# Designing a minibinder for a nuclear transport factor 2 family protein

A methionine stands out at this site on the target, a nuclear transport factor 2 family protein. Its flexible, nonpolar side chain projects from a strand whose backbone is available for hydrogen bonding.

The target sequence is: MQDAYEIQQVINTYSQAASIGDWDRAVGTYLPDGVWAIPHLGMTLDGAEAIRAALVQFMDTMDYVLQLNTPALVTVTGDTARATSSIRESGKTKGKLQAFEYLGMYEDELVRTAQGWRFSERVFRGIGTSHFPMESGEAH

The starting minibinder, 64 residues long, is: PPKIRFDFEKLSASISGHESDDPPYFRFLLLVLSYFEENADDLSEEERELYSELKEFIKDYLSN

This is the structural model for those sequences.
Amino acid sequence: MQDAYEIQQVINTYSQAASIGDWDRAVGTYLPDGVWAIPHLGMTLDGAEAIRAALVQFMDTMDYVLQLNTPALVTVTGDTARATSSIRESGKTKGKLQAFEYLGMYEDELVRTAQGWRFSERVFRGIGTSHFPMESGEAH
Amino acid sequence: PPKIRFDFEKLSASISGHESDDPPYFRFLLLVLSYFEENADDLSEEERELYSELKEFIKDYLSN
Repeated sequence: MQDAYEIQQVINTYSQAASIGDWDRAVGTYLPDGVWAIPHLGMTLDGAEAIRAALVQFMDTMDYVLQLNTPALVTVTGDTARATSSIRESGKTKGKLQAFEYLGMYEDELVRTAQGWRFSERVFRGIGTSHFPMESGEAH
Repeated sequence: PPKIRFDFEKLSASISGHESDDPPYFRFLLLVLSYFEENADDLSEEERELYSELKEFIKDYLSN
């Protein structure tokens, strides 16, 4: 019960930190050798440093992005856990009068450390995307 | 050492078979491009081939 709450807070921390560009907090939710996988694209990022670099590059292509996550379904087994949650991500690509919405699922593996729960792996599975025109091109 | 790993068959298929309006994961493809550009001297033969395909795809996408 308390472990599931702490794991939910790790997921919330990642989503909020990534949305506001707090890369130290976002990457801090992973183990140093944590893995971010995107199987439908055939991509895997090995290690917190690769993940950090990817997050920075992502923000460089956007005017803004907001990532929202659902409550997670959590299963704890001793010092390991699995969590699944849905994600809705909204944003605007630089140089386009176009907003986007991205829907997906995270399948997470976590381990208990001296500093709390950390992702050993996050697997992102895309469900769908949509695009829509914007009346104004400027973000505030 | 930290590294981006690829299933080049899936990545190539995704680029080749993408629907016309927008790649579903365009921002993730930009990450792959950045990796190739930063590691250009250390790419395997397979990575070089994929880099060439990805570069052309993203260039065409950004031009339209």

None of these binders has been made or assayed, so every structure and outcome is a prediction.

At the start, binder Lys3, Arg5 and Asp7 pair backbone to backbone with target Asp46, Thr44 and Gly42. The methionine, target Met43, meets Phe6 from the binder's strand and Phe28 and Val32 from its second helix. All substitutions are in the binder, and each design is built on the running best, initially the starting sequence.

## The paired strand and neighboring helices

Is Ile4Asp/Lys10Ser/Val32Ile predicted to bind more strongly or more weakly than the running best? More weakly. Binder Ile4, Lys10 and Val32 originally rest against target Leu45, Gly42 and Met43, respectively, whereas the variant cannot be placed reliably. A charged aspartate beside a nonpolar leucine may contribute to the loss.

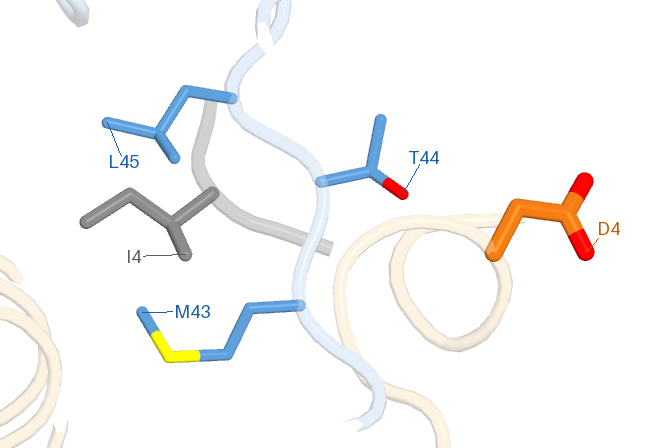
Ile4Asp is overlaid on the earlier pose near target Met43, Thr44 and Leu45, with the old side chain gray, the new orange and target residues blue. These views use one predicted model apiece and draw its polar contacts as dashes; a bond that most other predictions lack is treated as absent in the text.

Does Lys3Thr/Asp22Val/Val32Phe reduce the binder's modelled hold on the target? Yes, the hold is reduced, and the binding geometry becomes uncertain. Valine cannot reproduce a side-chain hydrogen bond from binder Asp22 to target His131, and phenylalanine may crowd target Met43.

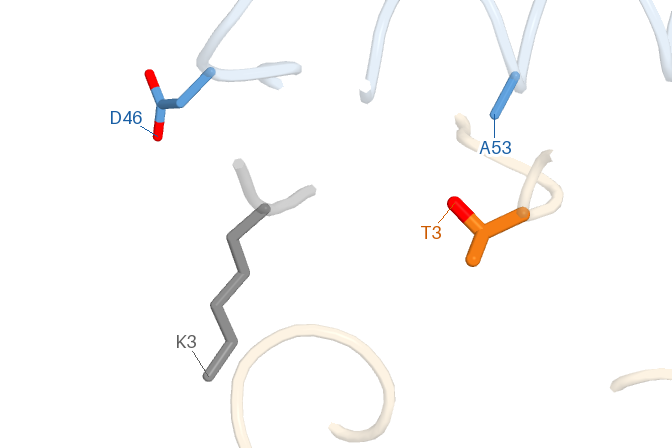
Lys3Thr is overlaid on the earlier pose beside target Asp46 and Ala53.

Weaker or stronger in prediction: the binder with Lys3Arg/Arg5Ala/Phe6Met? Weaker, with no dependable bound structure. Alanine cannot keep the salt bridge from binder Arg5 to target Asp46, and the ring of binder Phe6 is no longer there to meet target Met43. Either loss could matter.

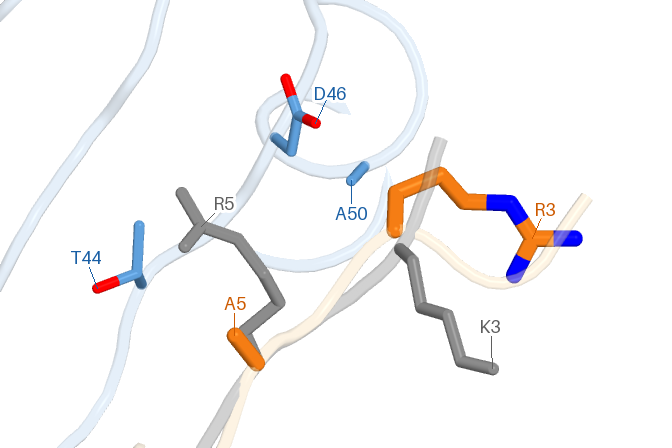
Lys3Arg and Arg5Ala appear with target Thr44, Asp46 and Ala50.

Is Lys10His/Ser34Ala/Tyr61Trp worth pursuing for binding? No, it is predicted to bind worse. In the running best, binder Lys10 lies against target Gly42, binder Ser34 grazes target Gln57, and binder Tyr61 meets target Lys96. The variant's placement is unclear, and these contacts single out no cause.

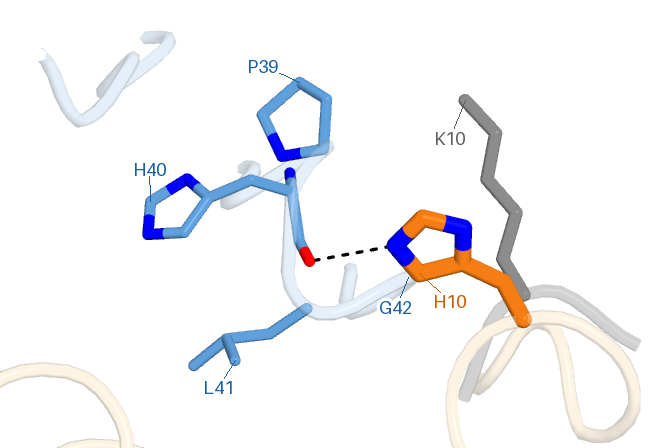
Lys10His appears with target Pro39, His40, Leu41 and Gly42.

With Ser14Lys/Val32Phe/Glu38Arg/Tyr61Pro, would binding suffer? Yes, predicted binding suffers, and no trustworthy complex emerges. Binder Ser14 and Glu38 have little or no target contact to lose. Proline may disturb the binder's third helix while removing the ring beside target Lys96, and phenylalanine again adds bulk near target Met43.

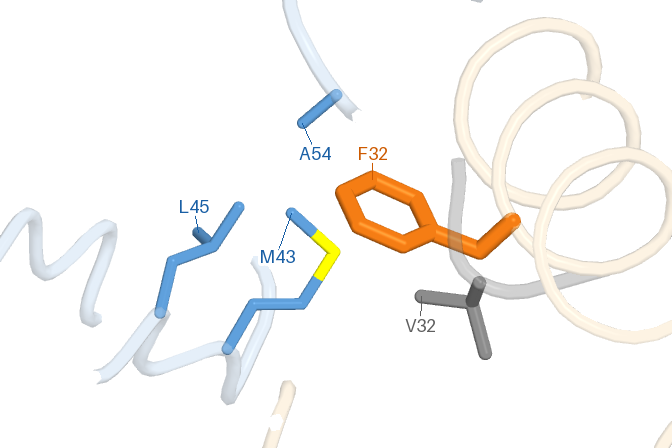
Val32Phe is shown with target Met43, Leu45 and Ala54.

Is Leu11Asn/Pro24Gln/Tyr25Gln/Leu30Lys a stronger or weaker binder than the running best? Weaker, by prediction. Binder Tyr25 originally covers target His40, Leu41 and Tyr102, and binder Leu30 meets target Thr61. The new contacts are unresolved, but more polar side chains probably suit this largely nonpolar surface less well.

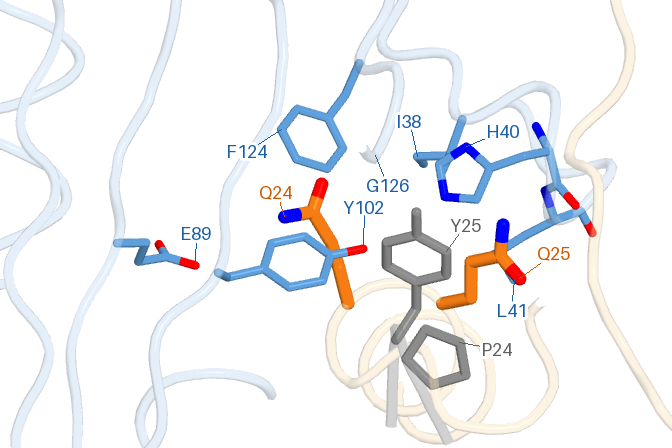
Tyr25Gln and Pro24Gln are overlaid on the earlier pose near target His40, Leu41 and Tyr102.

Does Lys3Tyr/Ile4Leu/Arg5Ser/Phe6Ile loosen the predicted hold? Yes, and the binder finds no convincing position. Backbone pairing can in principle survive new side chains, so likelier costs are the missing salt bridge to target Asp46 and a changed fit against target Met43 and Leu45.

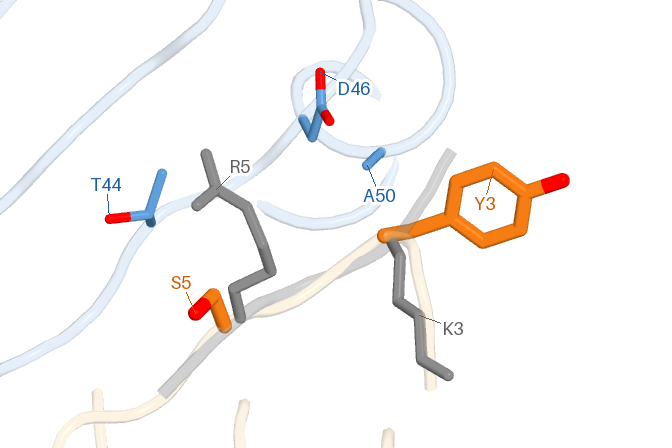
Lys3Tyr and Arg5Ser are shown with target Thr44, Asp46 and Ala50.

Weaker or stronger: the binder with Pro2Arg/Lys3Glu/Phe28Trp/Val32Phe? Weaker, as computed, with its placement in doubt. Binder Phe28 originally nestles among target Trp36, Leu41 and Met43. Enlarging it along with binder Val32 may overfill that space, and the new glutamate may repel target Asp46. The starting design remains the running best.

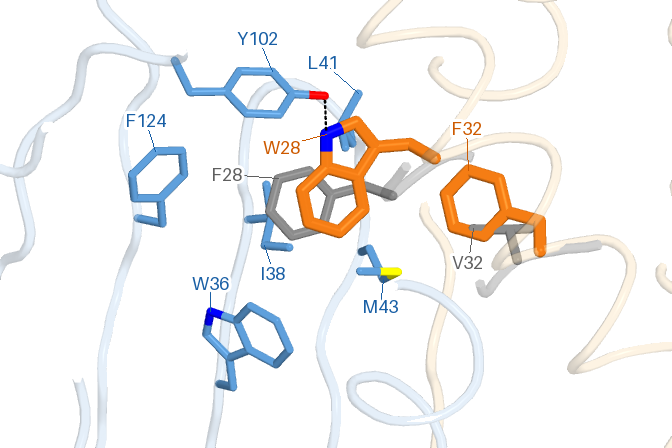
Phe28Trp and Val32Phe appear with target Trp36, Leu41, Met43 and Tyr102.

## The second helix and the target's aromatic surface

Is Lys10Ile/Asp22Asn/Pro24Val/Leu31Val worth pursuing for binding? Yes, it is predicted to bind far better and becomes the running best. Where proline only brushes the surface, binder Val24 sits against target Phe100, Tyr102 and Thr129. Binder Ile10 adds target Leu41 to its Gly42 contact, and binder Val31 reaches target Met43 while keeping Ala54, Gln57 and Phe58. Binder Asn22 stays against target His131, but its hydrogen bond moves to target Thr129.

Elsewhere, binder Pro23 gains target Gln98 and His131, binder Tyr25 loses target His40 and Tyr102, and binder Phe28 loses target Trp36. A better nonpolar fit plausibly outweighs those losses, although no single substitution can take the credit.

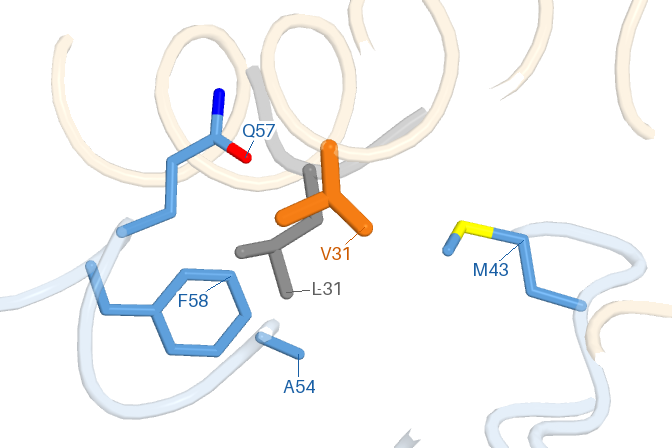
Leu31Val is shown with target Met43, Ala54, Gln57 and Phe58.

With Phe6Val/Glu19Leu/Val24Met/Phe28Gly, would binding suffer? Yes, predicted binding suffers greatly, and the bound arrangement is unresolved. In the running best, binder Phe28 is surrounded by target Ile38, Leu41, Met43, Phe58 and Tyr102. Glycine would empty that pocket and may destabilize the helix. The contacts of binder Phe6 and Val24 could be disturbed too.

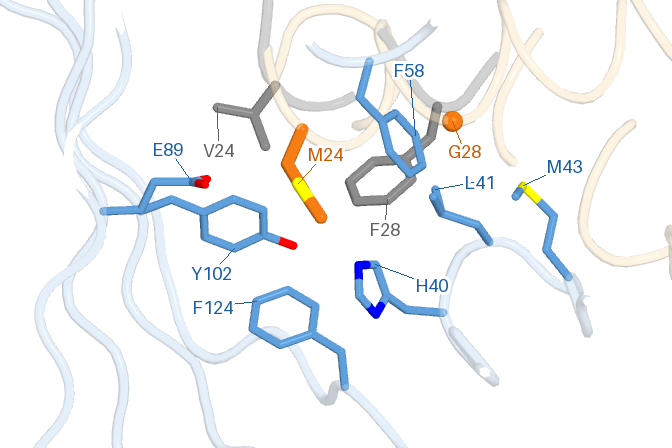
Val24Met and Phe28Gly appear with target Leu41, Met43, Phe58 and Tyr102.

Is Phe6Leu/Asp7Tyr/Arg27Ile a stronger or weaker binder than the running best? Far weaker in prediction, with no reliable placement. Binder Arg27 lies along target Phe58, Thr61 and Met62 and forms a salt bridge with target Glu89. Isoleucine lacks both its reach and its charge, a plausible cost, though the strand substitutions beside target Met43 and Gly42 may share the blame.

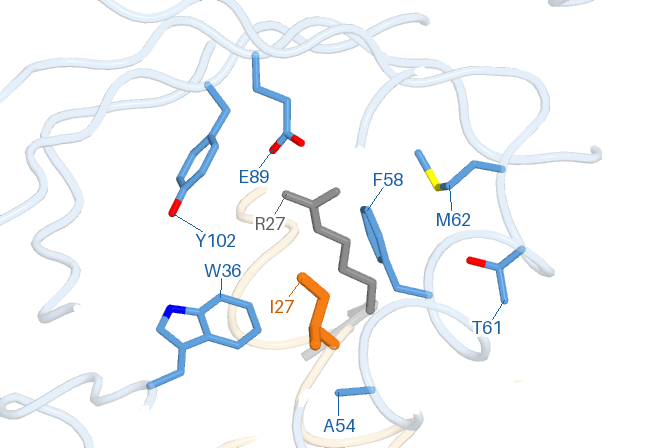
Arg27Ile is shown with target Phe58, Thr61, Met62 and Glu89.

## The flanks of the nonpolar patch

Does Ser14Leu/Val31Ile/Ser34Val reduce the modelled hold? No, the hold becomes firmer, and this design becomes the running best. Binder position 14 trades a hydrogen bond to the backbone of target His40 for contact with target Leu41. Binder Val34 leans on target Gln57, to which the serine hydrogen-bonds, while binder Ile31 keeps target Met43, Ala54 and Phe58 but loses Gln57.

Binder Phe26 also gains target Thr61, and binder Phe28 regains target Trp36. Nonpolar contact may be worth more here than serine hydrogen bonds, for which water competes.

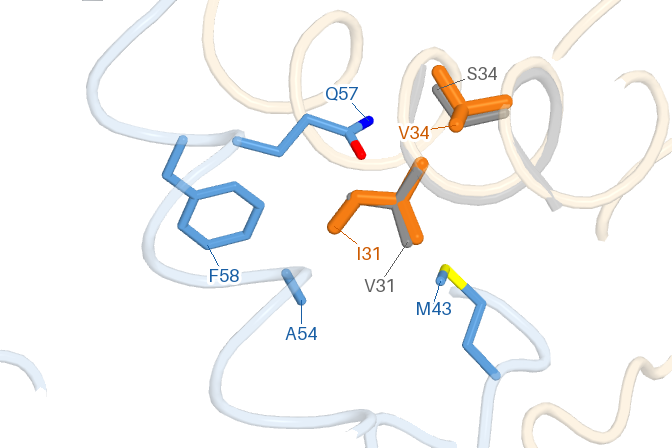
Val31Ile and Ser34Val appear with target Met43, Ala54, Gln57 and Phe58.

Weaker or stronger: the binder with Leu11Val/Leu14Val/Asn22Gln/Leu30Val? Weaker, as modelled. Binder positions 11, 14 and 22 are left without steady contacts, giving up links that include target Leu41, Thr129 and His131. Binder Val30 touches target Gln57 and Thr61 in place of a backbone hydrogen bond to Gln57, and binder Asp7 and Ile10 lose packing against target Gly42. Gains elsewhere, including binder Phe28 reaching target Phe124, apparently fail to compensate.

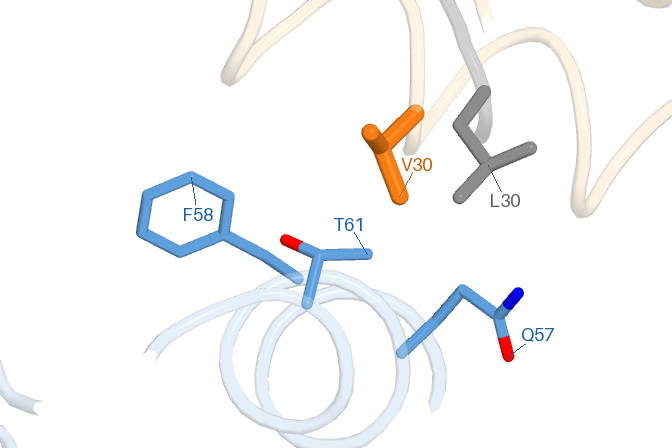
Leu30Val is shown with target Gln57, Phe58 and Thr61.

Is Lys3Leu/Leu14Ala/Arg27Met/Val34Phe worth pursuing for binding? No, it is predicted to bind far worse, and its contacts cannot be assigned. Methionine resembles the nonpolar stem of arginine but cannot form the salt bridge to target Glu89, again suggesting that this charge matters. Alanine may also fall short of target Leu41, and phenylalanine may crowd target Gln57.

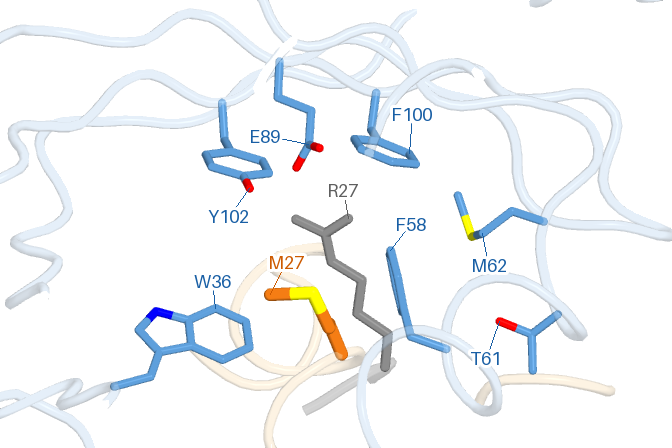
Arg27Met appears with target Phe58, Thr61, Met62 and Glu89.

With Tyr25Arg/Phe26Ile/Ile31Ser, would binding suffer? Yes, computed binding falls sharply. Binder position 25 loses target Leu41 and Thr129, and position 26 loses target Thr61. Binder Ser31 keeps target Phe58 but not Met43 or Ala54, probably because serine is too small and polar for that patch. Binder Arg27 and Phe28 also lose target Thr61 and Trp36, respectively, so the damage extends along the helix.

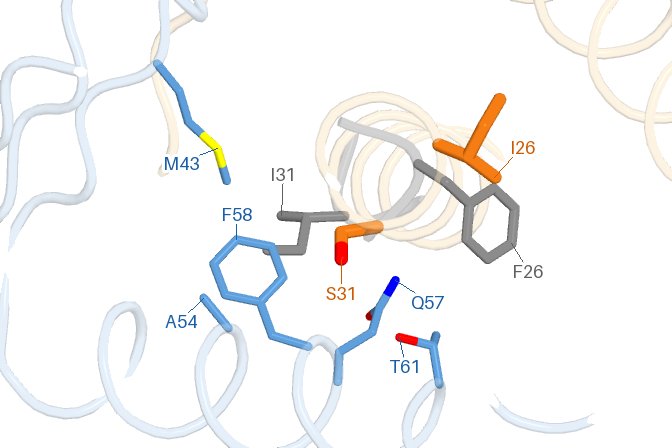
Ile31Ser and Phe26Ile are shown with target Met43, Ala54, Phe58 and Thr61.

## The chain ends and the helix face

Is Lys3Ala/Ile4Gly/Glu19Ile a stronger or weaker binder than the running best? Far weaker, by prediction. Local contacts do not explain this: binder Ala3 keeps the backbone bond to target Asp46, binder Gly4 still skims target Thr44 and Leu45, and binder position 19 remains unengaged.

Farther off, binder Phe26 gains target Thr93, while binder Arg27, Phe28 and Leu30 lose their respective links to target Thr61, Trp36 and Gln57. A flexible glycine might loosen the strand and shift the helix.

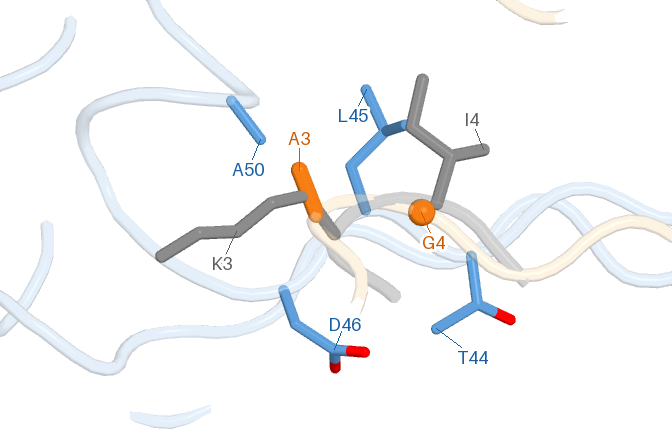
Lys3Ala and Ile4Gly appear with target Thr44, Leu45, Asp46 and Ala50.

Does Phe26Tyr/Ile31Val/Asn64Gln reduce the predicted hold? No, it becomes firmer, and the substitutions are kept. Binder Val31 recovers target Gln57 while retaining Met43, Ala54 and Phe58. Binder Tyr26 maintains the contact with target Thr61, and binder Gln64, like the asparagine, only grazes target Lys96. These small differences leave the cause open, especially since both valine and isoleucine at binder position 31 occur in improved designs.

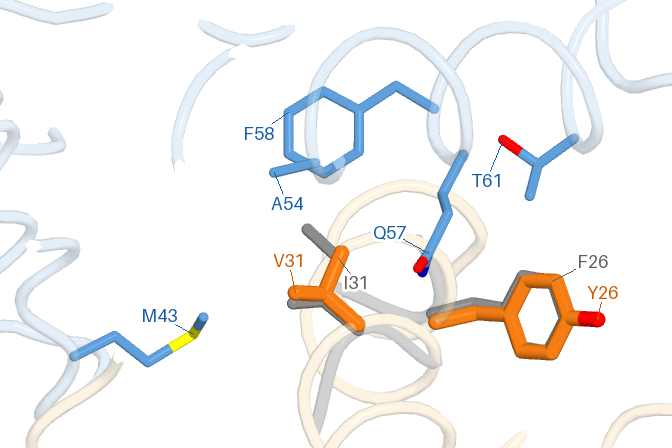
Ile31Val and Phe26Tyr are shown with target Met43, Gln57, Phe58 and Thr61.

## The whole interface

This last design is the best overall, with far better predicted binding than the start and a confidently modelled interface. It carries Lys10Ile/Ser14Leu/Asp22Asn/Pro24Val/Phe26Tyr/Leu31Val/Ser34Val/Asn64Gln.

Its sequence is: PPKIRFDFEILSALISGHESDNPVYYRFLLVVLVYFEENADDLSEEERELYSELKEFIKDYLSQ

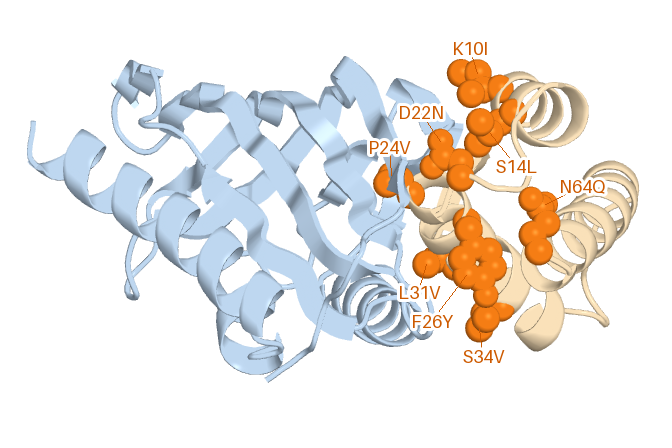
The final complex shows the target in pale blue, the binder in pale orange and side chains that differ from the start as orange spheres.

Because every substitution comes with others, preferences at single positions are inferences. The predictions favor a binder whose positions 3, 5 and 7 pair with the backbone of target Asp46, Thr44 and Gly42. They favor arginines at binder positions 5 and 27 for salt bridges to target Asp46 and Glu89, and phenylalanine at binder position 28 to fill the pocket lined by target Ile38, Leu41, Met43, Phe58 and Tyr102.

Around that ring, they favor branched nonpolar side chains: binder Val24 against target Phe100 and Tyr102, binder Val31 and Val32 against target Met43, binder Val34 beside target Gln57, and binder Ile10 against target Leu41. Aromatic rings at binder positions 25 and 26 and the loop beside target His131 complete the rim.

The predictions argue against removing either arginine, placing glycine in the paired strand or central pocket, enlarging binder positions 28 and 32, and putting polar side chains where nonpolar ones cover the target.